# Reshaping a minibinder for a DUF386 domain-containing protein

The target is a DUF386 domain-containing protein from a Lentisphaerota bacterium.

Target sequence: MIIDHLTHADRYLPVLDGLAPAFDFLRRPDLAALPDGRHELDGSRVYALLQSYTTRPRELGKPEAHRRYVDIQCLLAGREVCGIVHLHDGLEIDTPYDAERDFMLLRPTPCDFVTLQPGAFAVFFPWDAHQPGCQAGDAPEAVRKVVIKIAMPER

Starting minibinder: QSVPELMEIFESPEVQQELLRVAGDEPEDANLAWQNVQYALRQREGEELSDEEVEEIIVEAFRQAGLREEAEEKARRVMRVVREALRRQ

The predicted pose of the binder on its target:
């Protein structure tokens, strides 16, 4: 996984094709004015989801993972914490991987949490489970977030 | 229905699968909707909820997760699975 500030983003460009259009999208001066929903950057290979929601207590969440897409998560407004979990065979599965939806859930497990707020970004590869949308403080907070999906190279 | 029983029912595979089904291509929104349901139930701990009250919680959970299109129909579908799961307990 990568967790850094957008001012350092270009250092990661060699890691994965699709990071360049993703970081260009995140730097758009009109980004905050775009409507919520799906925005295609390169068809289904690279697309963005603009989302608005309220954070919830950590104990109500479950870690999620994807196999076909890399996630880039960046907040436009508000603040959340995101649980981070390195996938391994010892973890308990809550919801088995669904290939049509590219989605699985883990049972709650002890994990570290990182703060996401405007200016920061996180990159989650298929081996990085994550639990987004968690309250950073004692109360729910309104959040606006961009999630960019980058298709993993086929093998 | 008691809140602890309802919170347990929403953990069941059957309810989780129906949430994913009604969310279509947006499984993360189903996960957010599920968290919104659990949060709403937790705020009503100690109460007994009617079927209509649970369905309203599901509708609002979908709307807050961005699943607004046909939220009432989707909530009815989920509520059918909830009722069936409650009958088996």
């Amino acid at each position: 996984m990568i967790i850094d500030h957008l001012t350092h983003a270009d250092r990661y460009l060699p890691v994965l094709d699709g990071l360049a259009p993703a970081f260009d999208f995140l730097r758009r001066p009109d980004l905050a004015a775009l409507p919520d929903g799906r925005h295609e950057l390169d068809g289904s290979r690279v697309y963005a989801l603009l989302q608005s929601y309220t954070t919830r207590p950590r104990e109500l969440g479950k870690p999620e993972a994807h196999r076909r897409y890399v996630d880039i998560q960046c907040l436009l407004a508000g603040r959340e914490v995101c649980g981070i979990v390195h996938l391994h065979d010892g973890l308990e599965i809550d919801t088995p991987y669904d290939a049509e939806r590219d989605f699985m859930l883990l049972r709650p497990t002890p994990c570290d949490f990182v703060t996401l707020q405007p200016g920061a970004f996180a990159v989650f590869f298929p081996w990085d489970a994550h639990q987004p949308g968690c309250q950073a403080g004692d109360a729910p907070e309104a959040v606006r977030k961009v999630v960019i999906k980058i298709a993993m190279p086929e093998r | 229905q008691s809140v602890p029983e309802l919170m347990e029912i929403f953990e069941s595979p059957e309810v989780q699968q129906e949430l994913l089904r009604v969310a279509g291509d947006e499984p993360e929104d189903a996960n957010l909707a599920w968290q919104n349901v659990q949060y709403a139930l937790r705020q009503r701990e100690g109460e007994e909820l009617s079927d209509e009250e649970v369905e309203e919680i599901i509708v609002e959970a979908f709307r807050q997760a961005g699943l607004r299109e046909e939220a009432e129909e989707k909530a009815r579908r989920v509520m059918r699975v909830v009722r069936e799961a409650l009958r088996r307990q």

All structures and binding outcomes here are computed estimates, and none has been measured.

## Helix 3 and the neighbouring helices

The first variant is p.Leu32Phe, in binder helix 3, where leucine rests against target Tyr53. When it comes to this mutation, predicted binding stays about where it was. The ring settles against target Arg56 and Pro132 instead, while binder Leu20 loses its hold on target Arg101 and Phe103. Gains and losses may simply cancel. The starting design remains the running best.

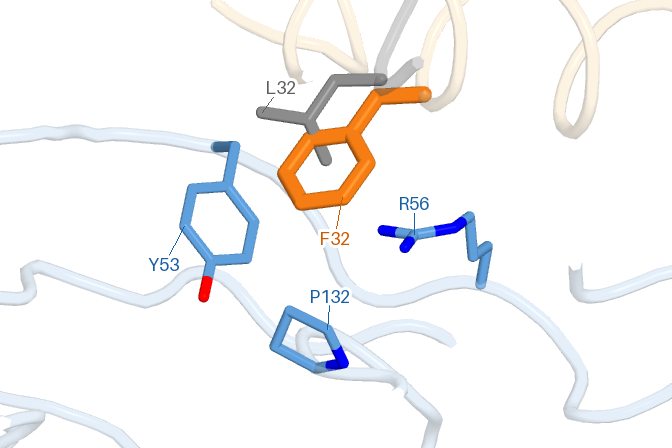
The p.Leu32Phe site, with the old side chain in gray, the new one in orange, and target Tyr53, Arg56 and Pro132 in blue. Here and below, any dashes link polar atoms that lie close in one sampled model; the text counts only contacts that most of the models share.

The mutation p.Met7Lys replaces a helix 1 methionine that has no lasting contact with the target. What it produces is tighter predicted binding. The lysine makes no lasting contact either, and elsewhere binder Asn31 loses its hydrogen bond to target Glu64 and binder Gln38 leaves target Leu60. The contacts do not explain the gain. This variant becomes the running best, and Lys7 is carried forward.

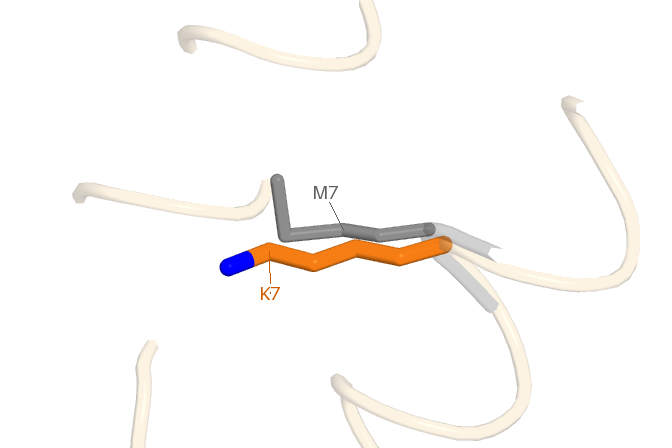
The p.Met7Lys site, with no target residue near enough to draw.

Next comes p.Gln35Tyr, at a helix 3 glutamine lying against target Leu60 and Gly61. Edited this way, the binder is expected to bind far less strongly. No reliable bound arrangement emerges, so new contacts cannot be assigned. A rigid aromatic ring may fit poorly where a slim, flexible chain lay along the target loop. Gln35 stays.

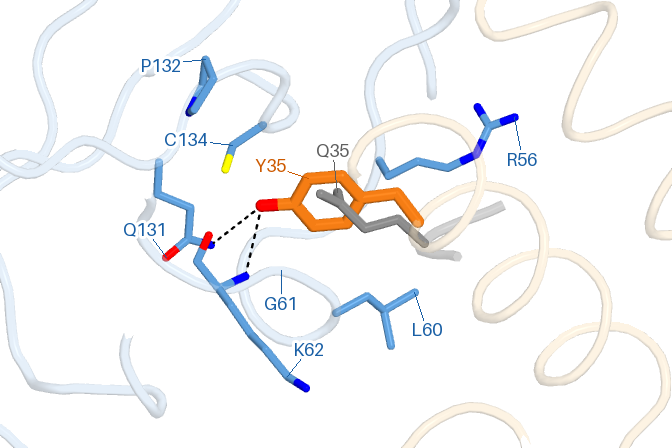
The p.Gln35Tyr site, among target residues including Arg56, Leu60, Gly61 and Pro132.

In p.Trp34Phe + p.Gln64Met, the original tryptophan leans on target Lys62, and the glutamine, in helix 4, hydrogen-bonds to target Arg56. With this pair, modelled binding stays roughly level. Binder Phe34 still meets target Lys62, binder Met64 lies against target Thr54, and binder Gln35 gains contact with target Arg56. New packing may offset the lost hydrogen bond, though the effects of the two mutations cannot be separated. Neither is kept.

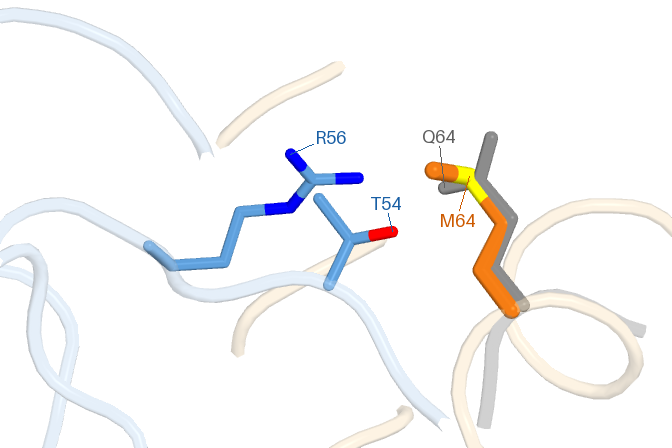
The p.Gln64Met site, with target Thr54 and Arg56.

## Along the target's loops

The variant p.Glu26Gln + p.Gln35Glu removes a negative charge from a binder loop residue touching target Leu49, and adds one where binder Gln35 meets target Leu60 and Gly61. What it produces is much weaker predicted binding. The binder can no longer be placed with confidence. A carboxylate is costly to shield from water and might sit badly against leucine and backbone, but the change at position 26 could also contribute. Both mutations are dropped.

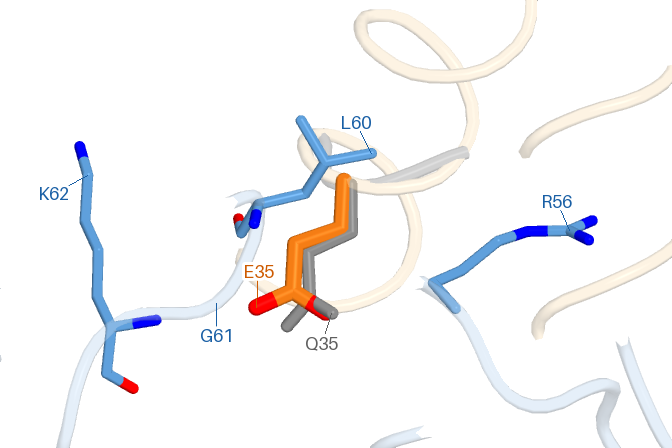
The p.Gln35Glu site, with the variant laid onto the earlier design's pose beside target Arg56, Leu60, Gly61 and Lys62.

In p.Gln35Glu + p.Arg42Val, the same glutamine beside target Leu60 and Gly61 changes together with a helix 3 arginine that forms a salt bridge with target Glu59. So edited, the binder is predicted to bind far less strongly. Its position on the target is again uncertain. Valine cannot make the salt bridge, and Glu35 is a suspect because both variants carrying it fare badly, but neither mutation is tested alone. The running best is unchanged.

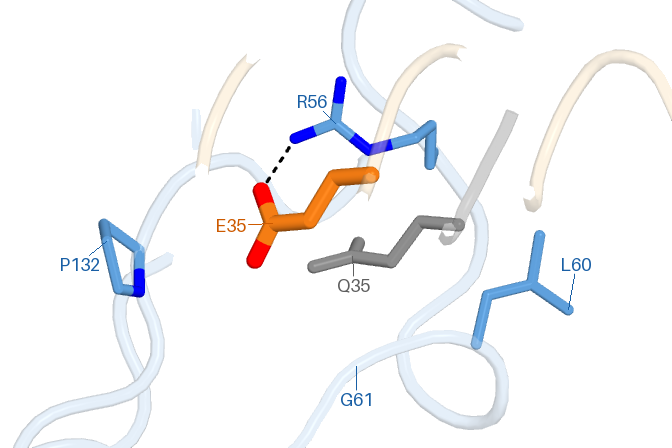
The p.Gln35Glu site, with target Arg56, Leu60, Gly61 and Pro132.

On helix 2, p.Gln16Glu alters a residue that only grazes target Lys62, Asp94 and Thr95. Here, computed binding stays about where it was. The glutamate forms a salt bridge with target Lys62 but also approaches the negative charge of target Asp94. Attraction and repulsion probably offset each other, a reminder to check all the neighbours of a new charge. Gln16 is retained.

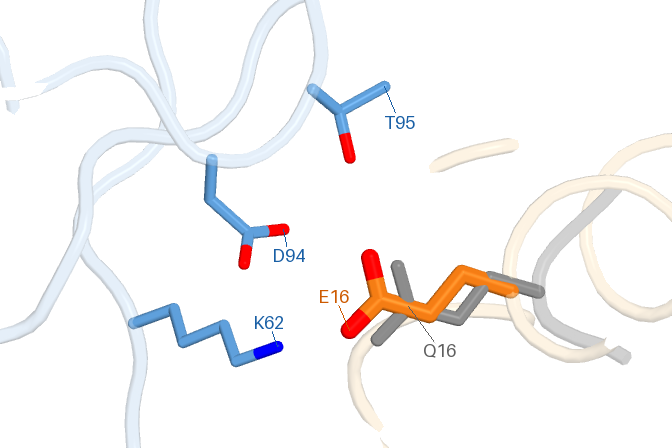
The p.Gln16Glu site, with target Lys62, Asp94 and Thr95.

## Around target Arg56

The variant p.Tyr39Val + p.Gln64Arg changes two neighbours of target Arg56. Binder Tyr39 lies across it and target Pro57 and Leu60, while binder Gln64 hydrogen-bonds to it. What the pair produces is much weaker predicted binding. There is no trustworthy bound structure to inspect. Valine offers far less surface than tyrosine, and the new arginine could repel target Arg56, so either or both may be responsible. Neither is carried forward.

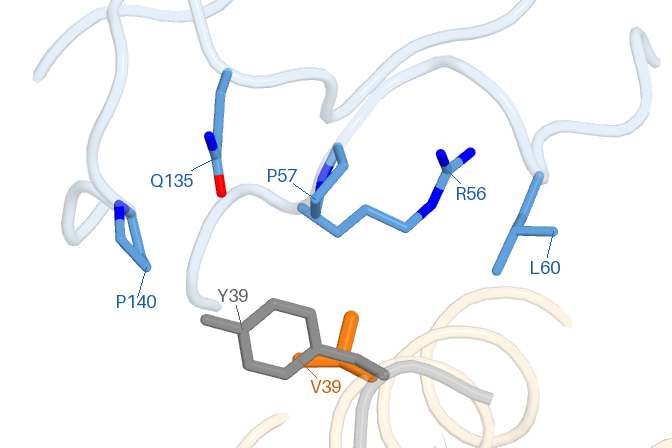
The p.Tyr39Val site, with target Arg56, Pro57, Leu60, Gln135 and Pro140.

The single mutation p.Gln64Ile replaces that hydrogen-bonding partner of target Arg56 with a hydrocarbon. With this edit, the binder is expected to bind less strongly. Isoleucine only brushes target Ser52, Tyr53, Thr54 and Arg56. It appears to give up the hydrogen bond without gaining packing in return, perhaps because it branches so close to the backbone. The running best keeps Gln64.

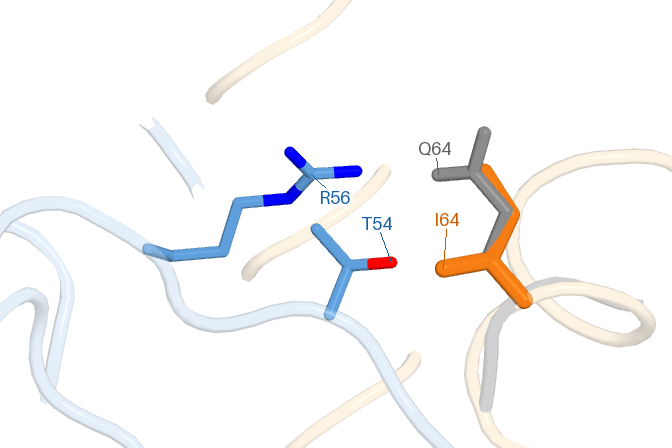
The p.Gln64Ile site, with target Thr54 and Arg56.

In p.Tyr39Leu, leucine replaces the binder ring that covers target Arg56, Pro57 and Leu60. When it comes to this swap, predicted binding gets worse. Leucine reaches the proline and leucine but no longer target Arg56, which also loses its hydrogen bonds to binder Asn36 and Gln64, though it gains one to binder Gln35. The broad tyrosine ring may help position the arginine for its other partners. Tyr39 stays.

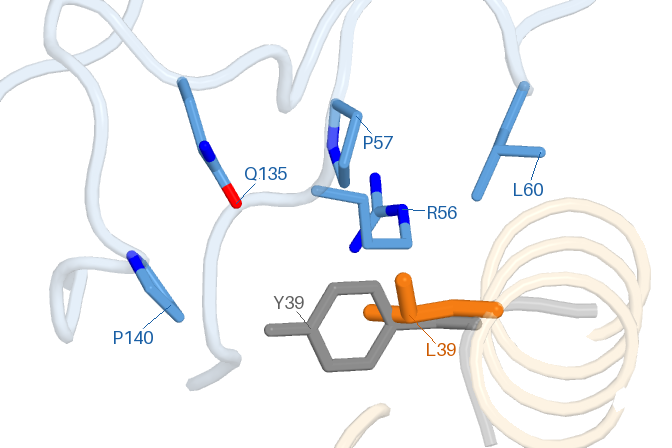
The p.Tyr39Leu site, with target Arg56, Pro57, Leu60, Gln135 and Pro140.

## The target strand from Gln51 to Thr54

The mutation p.Asp29Leu changes a helix 3 aspartate that hardly reaches target Gln51. What it produces is much tighter predicted binding. Leucine now nestles against that glutamine, and binder Glu26 hydrogen-bonds to it. Binder Asn31 also bonds to the backbone of target Lys62, and a hydrogen bond links the backbones of binder Gln64 and target Thr54. Replacing a water-loving charge with a nonpolar surface plausibly lets the binder sit more snugly on the strand, helping polar contacts form elsewhere. The new running best carries Lys7 and Leu29.

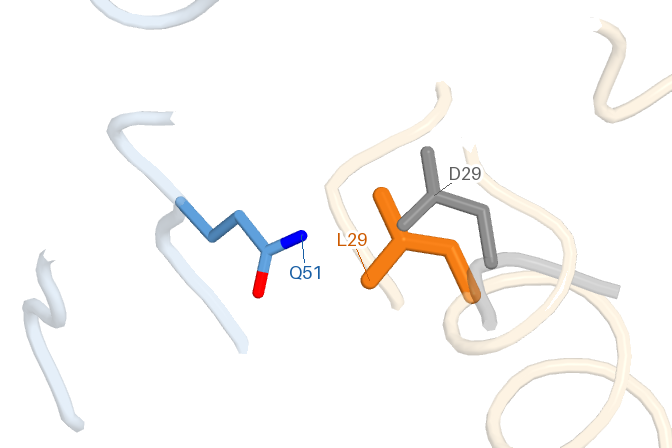
The p.Asp29Leu site, with target Gln51.

In p.Leu32Phe + p.Gln64Leu, the original leucine touches target Tyr53, while the glutamine bonds to target Arg56 and, through its backbone, to target Thr54. Given both edits, the binder is predicted to bind more strongly. Binder Phe32 spans target Tyr53, Pro132 and Gly133. Binder Leu64 gives up the bond to the arginine, but keeps the backbone bond to target Thr54 and lays its side chain against that residue.

Broader packing is a likely reason, although neither mutation can take the credit alone. Phe32 made little difference in the starting design, so the gain may come from Leu64, from the pairing, or from the changed background. Both join Lys7 and Leu29 in the running best.

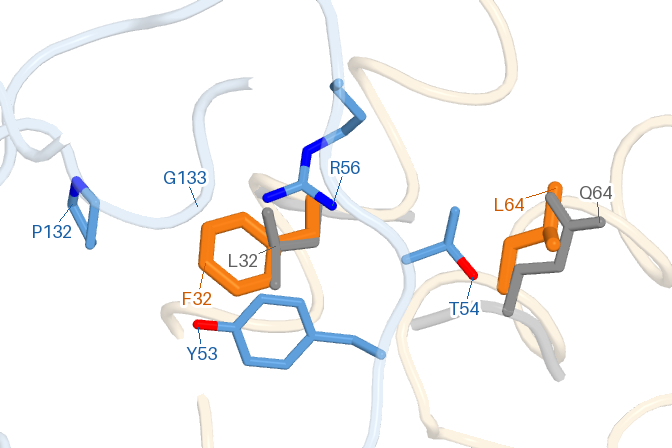
The p.Leu32Phe + p.Gln64Leu sites, with target Tyr53, Thr54, Arg56, Pro132 and Gly133.

## The start and middle of helix 3

The mutation p.Pro27Lys replaces a binder proline tucked against target Arg101 and Phe103. With this change, modelled binding gets far worse. The binder shifts, and the lysine touches target Glu100 and Arg101, bonds to the backbone of the former, and comes near positively charged target Arg68. Binder Leu20 leaves target Arg101 and Phe103, and binder Glu11 loses its salt bridge to target Lys62. Repulsion and lost packing probably outweigh the new contacts. Pro27 stays.

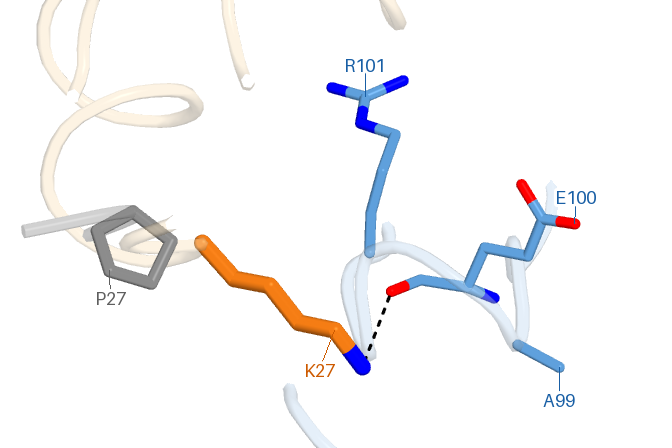
The p.Pro27Lys site, with the old binder laid onto the variant's pose beside target Ala99, Glu100 and Arg101.

The variant p.Pro27Tyr + p.Phe32Gly changes that same proline on target Arg101 and Phe103, and removes the ring touching target Tyr53, Pro132 and Gly133. What it produces is essentially unaltered predicted binding. The binder shifts, with its Tyr27 against target Glu64, Phe103 and Leu105 and its Gly32 scarcely meeting target Gln51 and Tyr53. Binder Glu11 and Glu26 lose their bonds to target Lys62 and Gln51, respectively, while binder Gln17 gains one to target Arg101. The added ring may compensate for the removed one, but neither mutation is isolated. The running best stands.

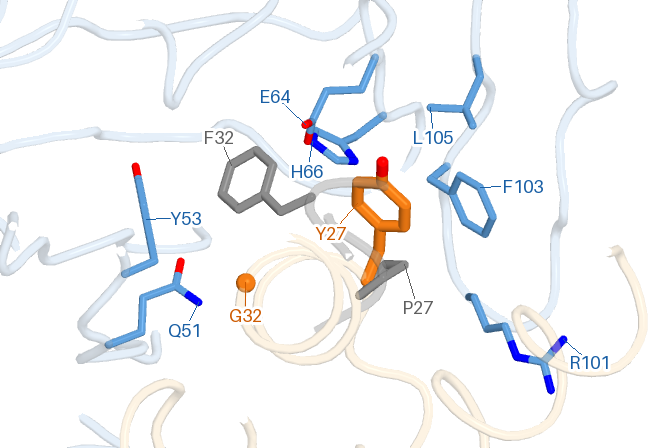
The p.Pro27Tyr + p.Phe32Gly sites, among target residues including Gln51, Tyr53, Glu64, Phe103 and Leu105.

The mutation p.Gln35Arg returns to the binder glutamine on target Leu60 and Gly61. Edited this way, the binder is expected to bind about as strongly as before. Arginine lies against target Arg56, Leu60 and Gly133 and hydrogen-bonds to the backbone of target Pro132 and Gly133. Its flexibility may let it fit despite its size, while the cost of placing its charge near target Arg56 could cancel the new bonds. Gln35 is retained.

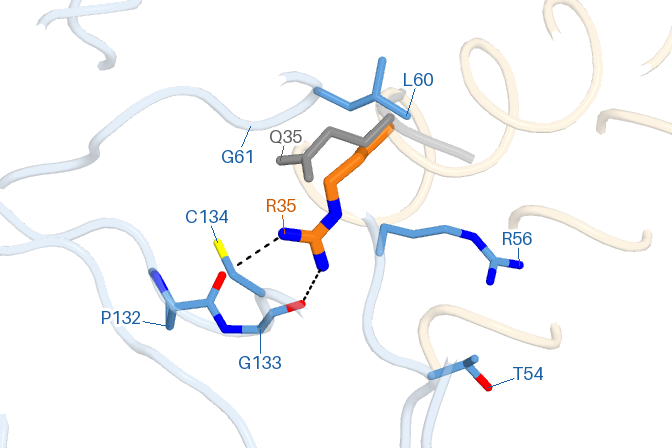
The p.Gln35Arg site, among target residues including Arg56, Leu60, Pro132 and Gly133.

## The whole interface

The overall best design is p.Met7Lys + p.Asp29Leu + p.Leu32Phe + p.Gln64Leu. Its interface is modelled with confidence, and it is predicted to bind far more strongly than the starting design.

Final sequence: QSVPELKEIFESPEVQQELLRVAGDEPELANFAWQNVQYALRQREGEELSDEEVEEIIVEAFRLAGLREEAEEKARRVMRVVREALRRQ

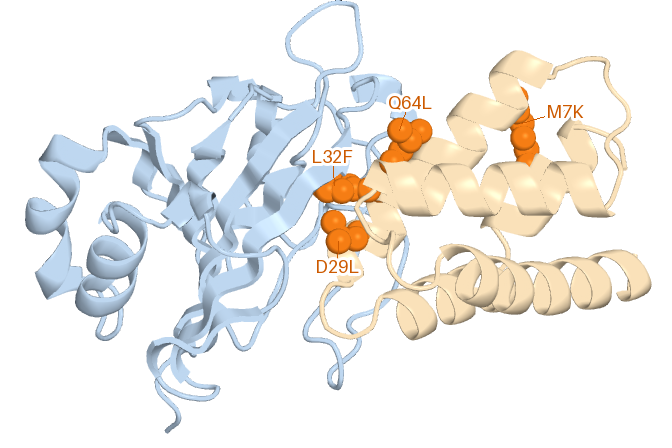
The final complex, with the target in pale blue, the binder in pale orange and the side chains that differ from the start as orange spheres.

The predictions favor an interface carried by binder helix 3, with nonpolar side chains facing the target strand. The clearest case is binder Leu29 on target Gln51. Binder Phe32 and Leu64 are favored as a pair, meeting target Tyr53 and Thr54, and binder Lys7 helps for reasons the contacts do not reveal.

Toward the target's loops, they favor a broad ring at binder position 39, a flexible hydrogen-bond donor such as glutamine or arginine at 35, and an uncharged residue at 27 that can rest on target Phe103. The best design also keeps salt bridges from binder Glu11 and Arg42 to target Lys62 and Glu59, though neither is tested in isolation.

The binder residues the predictions advise against are lysine at 27, tyrosine at 35, leucine at 39 and isoleucine at 64. Glutamate at 35, valine at 39 or 42, glutamine at 26 and arginine at 64 are also suspect, but only on the evidence of paired mutations.